Designing a minibinder for UPF0102 protein F2700_09970

Target, UPF0102 protein F2700_09970 from Actinomycetota (possibly a single domain): MGRANQVRGAYGEGLVAEWYEARGYTVLDRNWRHGRMGEIDLVVEREPGWVVFCEVKTRSTAAFGHPWEAIGPDKLLRMRRLALAWMADHGRSRDRVRIDAAAVLGGAIEVLHGI

Starting binder, 76 residues: SNEEALKEAILALYHLFNALLKHAKSEEVKKRAAEAFKKYVKELKEYAGKSPEEIKKAANSLWRKFVKEFERINSQ

The target's site includes the helical residues W68, E69, P73, D74, L76, L77 and R80, the strand from E110 to H113, and the loop residues H66, I71, G72 and I115. The binder faces it with helices 1 and 3. All structures, and all verdicts on whether binding rises, falls or holds steady, come from computation and not from measurement.

Each design adds substitutions to the reference, the best binder so far, which is initially the starting sequence.

Design 1. What do A59M and W63Q, both in binder helix 3, do? Prediction: The design ranks far lower. Binder A59 and W63 originally rest against target P73, and W63 also touches G72 and hydrogen-bonds to the backbone of target W68 and I71. The variant cannot be placed reliably, so losing the ring and crowding P73 are only possible explanations.

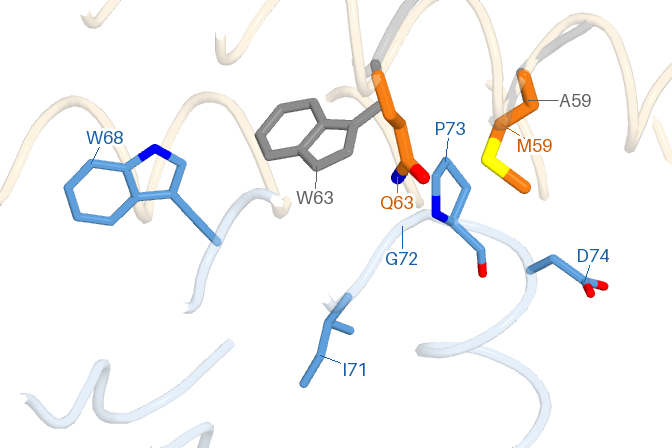
W63Q and A59M are overlaid on the earlier pose near target W68, I71 and P73, with old side chains gray, new ones orange and target residues blue. Only one of the repeated predictions is pictured each time, with dashes for its possible hydrogen bonds; a bond that most other predictions lack is treated as absent in the text.

Design 2. How do W63F and E71L in helix 3 fare? Prediction: The ranking is about the same, and the reference stays. Binder F63 lies against target I71, G72 and P73 but lacks tryptophan's hydrogen bonds. Binder L71 replaces an acid close to target E69 and touches H66 and W68. A loss at one position may offset a gain at the other.

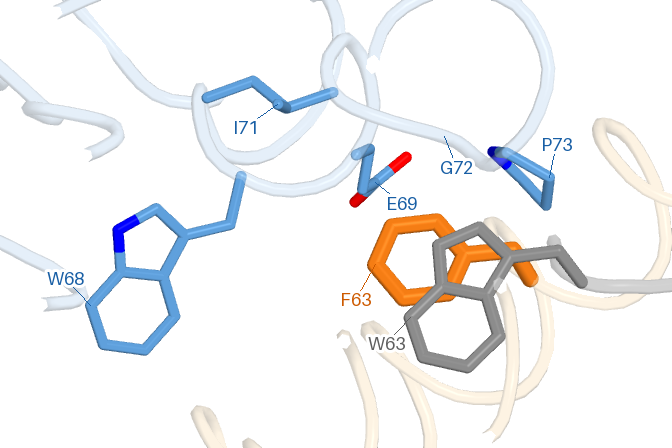
W63F is shown with target W68, I71, G72 and P73.

Design 3. What follows from N60R in helix 3? Prediction: The modelled interface deteriorates. Binder N60 hydrogen-bonds to the backbone of target D74, whereas the arginine variant has no dependable pose. A positive charge might seem suited to an aspartate, but this spot probably needs a short side chain to meet the backbone.

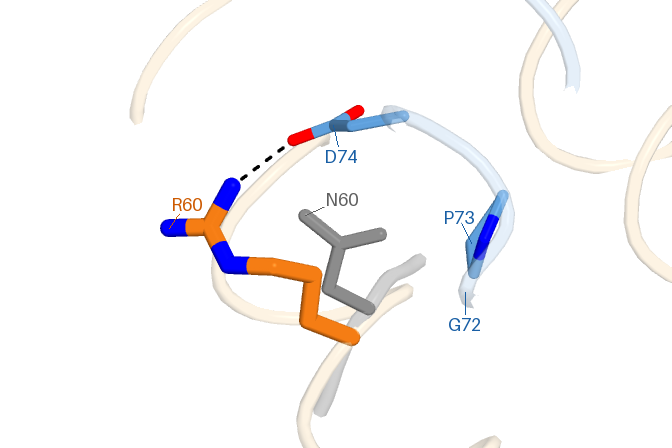
N60R is shown with target G72, P73 and D74.

Design 4. Do A9I in helix 1 and N74Q in helix 3 matter? Prediction: The design ranks higher and becomes the reference, keeping both substitutions. Binder A9 only grazes target P73, while I9 settles against its nonpolar ring. Binder position 74 makes no lasting target contact in either form. Added packing is a plausible cause, though neither substitution is tested alone.

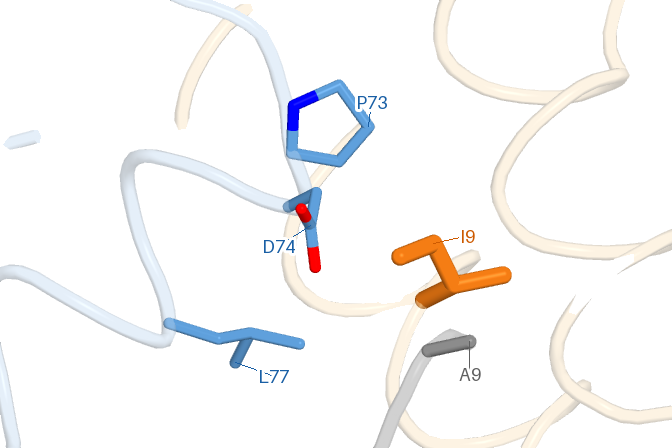
A9I is shown with target P73, D74 and L77.

Design 5. What about H15F in helix 1 with R64Y in helix 3? Prediction: The pair is expected to diminish binding. Binder H15 skims target L76, R80 and I115, and F15 skims only L76. Binder Y64 touches target E69 as arginine does, but without the complementary charge. Binder L16 and W63 also lose some packing, so the new rings seem to offer little in return.

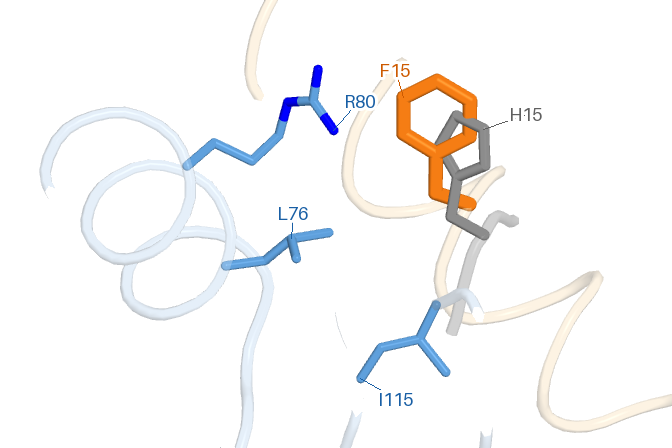
H15F is shown with target L76, R80 and I115.

Design 6. How does H23K in helix 1 compare? Prediction: It is computed to boost binding, and K23 enters the reference. Like histidine, the lysine hydrogen-bonds to the backbone of target V111 and leans on L112. Elsewhere, binder H15 gains contact with target R80. Lysine's flexible, charged tip may suit the backbone carbonyl better, but the nearly unchanged contacts do not settle the reason.

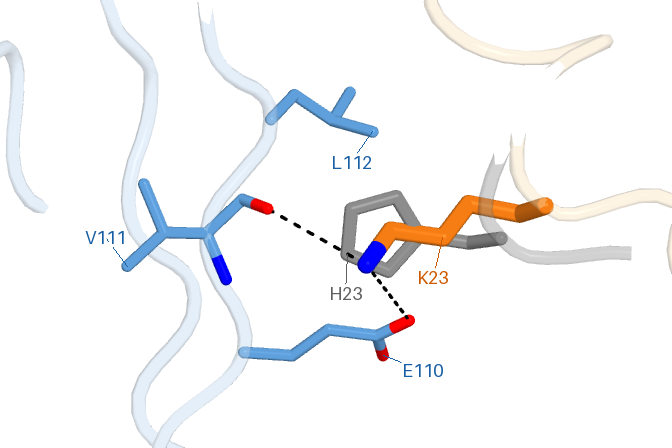
H23K is shown with target E110, V111 and L112.

Design 7. What is the effect of L13Y and A19M in helix 1? Prediction: The modelled interface deteriorates sharply. Binder Y13 keeps leucine's contact with target P73, and M19 adds target W68 to alanine's contact with I115. However, binder E8, H15 and L16 lose their packing against target L77, R80 and I115, respectively. The extra bulk may displace the helix.

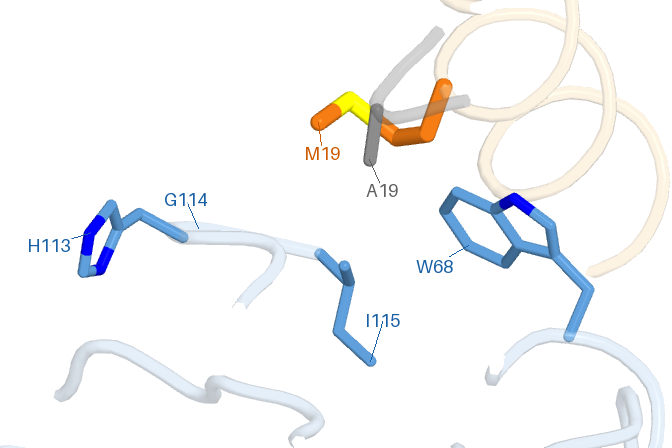
A19M is shown with target W68, G114 and I115.

Design 8. Where do L13I in helix 1 and R64K in helix 3 leave the binder? Prediction: It ranks lower. Binder position 13 still touches target P73, and position 64 still touches target E69. Binder H15 loses target R80, while I9 gains L77. These contacts do not explain the decline, although even similar side chains differ in shape and reach.

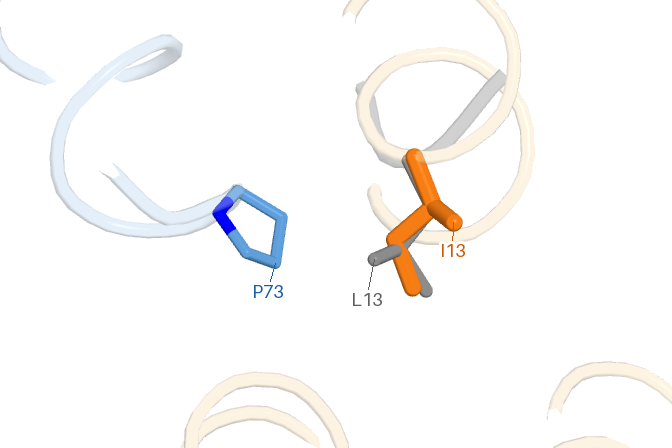
L13I is shown with target P73.

Design 9. What happens with I9M and A12F in helix 1? Prediction: Modelled binding is essentially preserved, and the reference stays. Binder M9 extends beyond target P73 to D74, and F12 adds target L76 and R80 to alanine's partners, P73 and L77. Meanwhile, binder E8 loses L77 and H15 loses R80. The larger residues appear to take over surface their neighbors already cover.

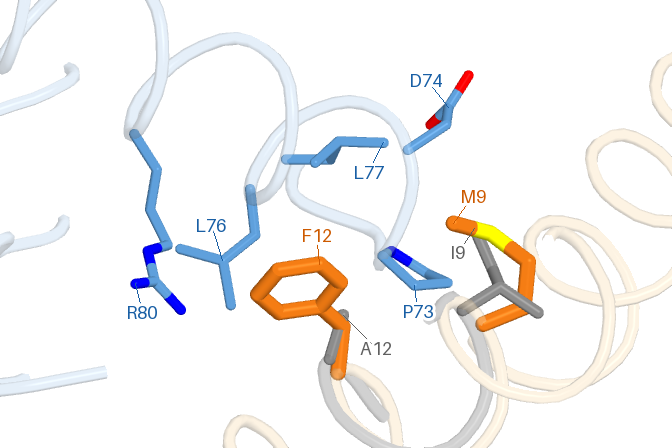
A12F and I9M are shown with target P73, D74, L76, L77 and R80.

Design 10. How do H15Y and L16M in helix 1 affect the interface? Prediction: The design falls below the reference. Binder position 15 trades target R80 for I115. Binder M16 keeps leucine's contacts with target G72, P73 and L76 but loses I115. Branched leucine may fill this nonpolar patch better, though the substitutions cannot be judged separately.

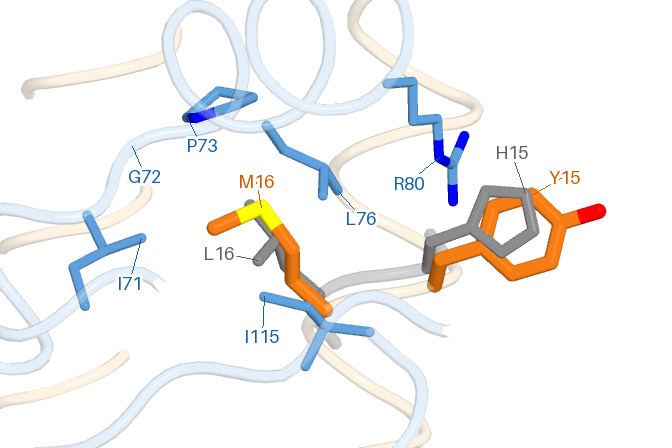
L16M and H15Y are shown with target G72, P73, L76, R80 and I115.

Design 11. What does N60M in helix 3 do? Prediction: Computed binding drops steeply. Methionine cannot reproduce the hydrogen bond from binder N60 to target D74, and the complex has no convincing arrangement. Together with N60R, this suggests a need for a compact polar side chain.

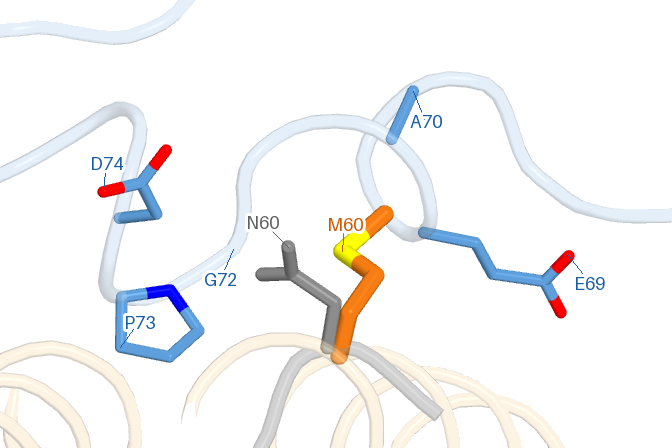
N60M is shown with target G72, P73 and D74.

Design 12. How do E8D in helix 1 and V67M in helix 3 rank? Prediction: They rank lower. Binder D8 still touches target L77, and M67 touches target W68 and E69, just as valine does. The contacts leave the result unexplained, though aspartate's weaker helix preference or methionine's flexibility could contribute.

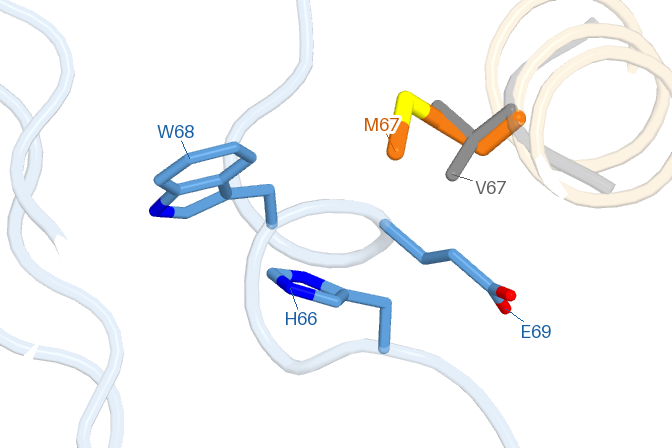
V67M is shown with target H66, W68 and E69.

Design 13. What comes of K56H and R64L in helix 3? Prediction: The modelled interface deteriorates. Binder H56 keeps lysine's contact with target D74 and adds a hydrogen bond. Binder L64 loses arginine's hold on target E69, and binder W63 and K68 lose packing there too. Withdrawing positive charge from these target acids may outweigh the new bond.

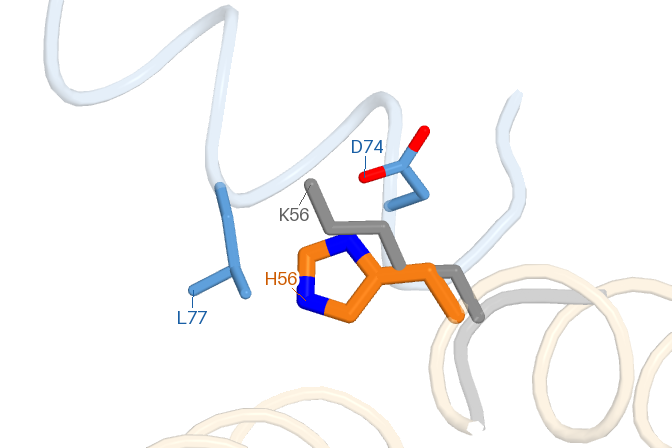
K56H is shown with target D74 and L77.

Design 14. And K56E with R64N, at the same positions? Prediction: This pair is expected to diminish binding greatly. Binder E56 puts a negative charge beside target D74, where the reference has a positive one. The short binder N64 scarcely reaches target E69, and W63 loses that contact. Repulsion and lost attraction probably act together.

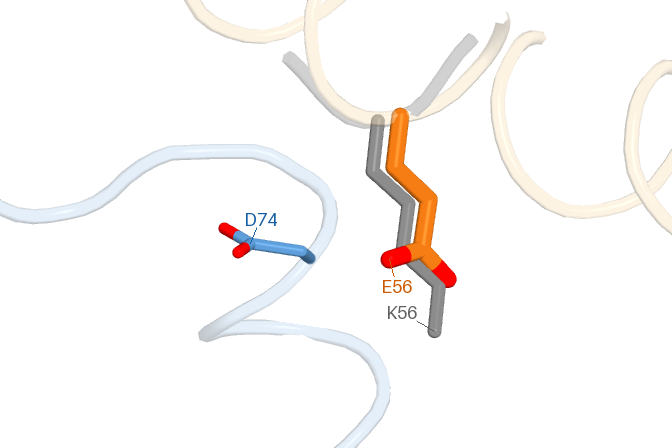
K56E is shown with target D74.

Design 15. How does the binder respond to A19N in helix 1 and W63H in helix 3? Prediction: It ranks much lower. Binder N19 keeps target I115 and adds a hydrogen bond to the G114 backbone. Binder H63 retains target G72 and P73 but loses E69 and tryptophan's backbone bonds, while binder K23 loses its bond to target V111. The smaller, more polar ring may be a poor anchor, although A19N could share responsibility.

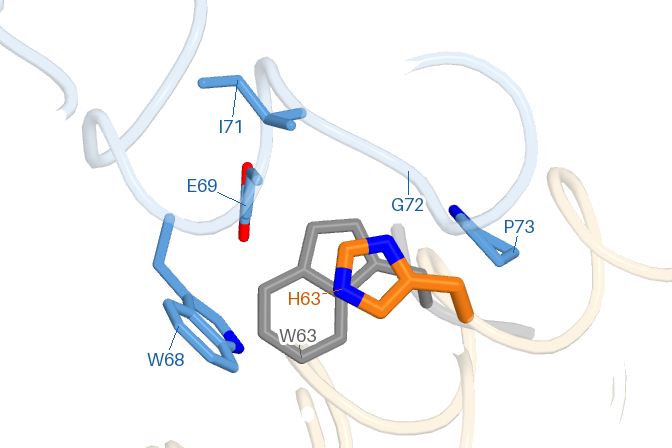
W63H is shown with target W68, E69, I71, G72 and P73.

Design 16. What results from L16Q in helix 1 and W63L in helix 3? Prediction: The design drops far below the reference. Binder L16 and W63 normally share target G72 and P73, and no trustworthy pose emerges for their replacements. Glutamine makes a nonpolar contact polar, and leucine removes both a ring and its hydrogen bonding, so either could undermine the fit.

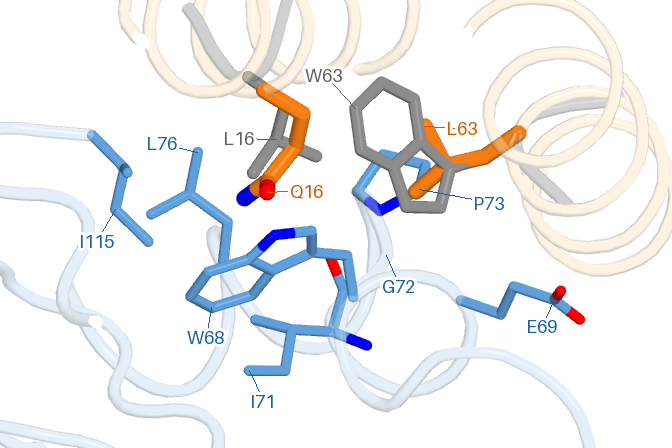
L16Q and W63L are overlaid on the earlier pose near target W68, G72, P73, L76 and I115.

Design 17. What do K68R and E71M in helix 3 do? Prediction: The modelled interface improves, and both substitutions are kept. Binder R68 preserves lysine's salt bridge with target E69. Binder M71 touches target W68 as well as glutamate's partner, H66. Replacing an acid near E69 with a nonpolar chain beside these rings plausibly helps, though arginine may also contribute.

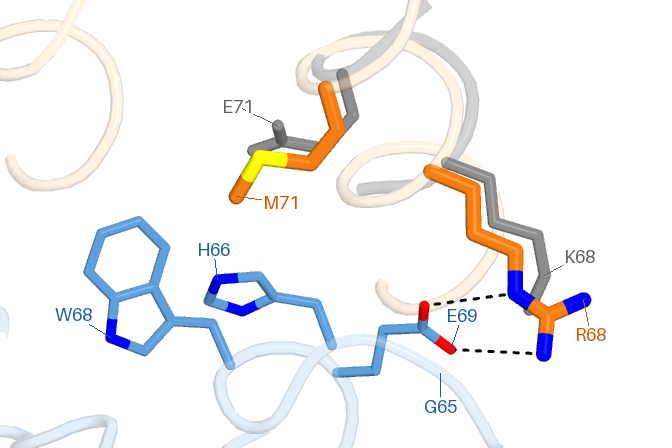
E71M and K68R are shown with target H66, W68 and E69.

Design 17 is the best overall. It carries A9I, H23K, K68R, E71M and N74Q, ranks far above the start and has a confidently predicted interface.

Final binder: SNEEALKEIILALYHLFNALLKKAKSEEVKKRAAEAFKKYVKELKEYAGKSPEEIKKAANSLWRKFVREFMRIQSQ

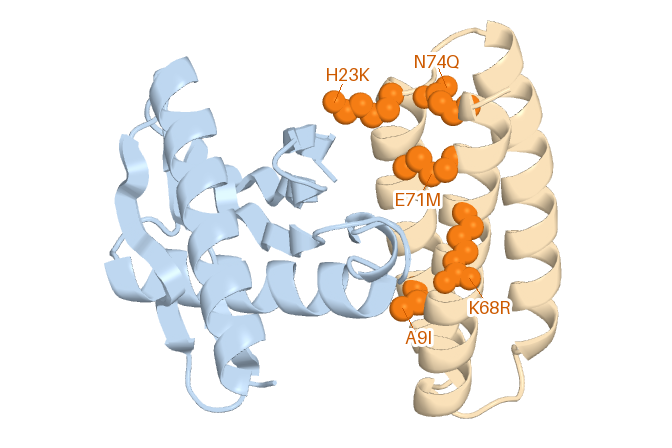
The whole final complex is shown with the target pale blue, the binder pale orange and side chains that differ from the start as orange spheres.

The predictions favor a nonpolar surface around target P73, supplied by binder I9, A12, L13 and L16, with a small residue at 19 beside target I115. Binder position 63 appears to need a large aromatic ring: tryptophan also bonds to the target backbone, and phenylalanine holds level when paired with E71L. Binder L20, V67 and M71 provide nonpolar cover for target W68.

Around this core, the predictions favor the short, polar binder N60 at target D74 and binder K23 at the backbone of target V111, the two preferences supported by single substitutions. They also favor positive residues at binder 56, 64 and 68, facing target D74 and E69.

They argue against long side chains at binder 60 and, less directly because these substitutions come in pairs, against an acid at 56, smaller replacements such as glutamine, histidine or leucine at 63, a polar residue at 16, and added bulk at 13, 15 or 19.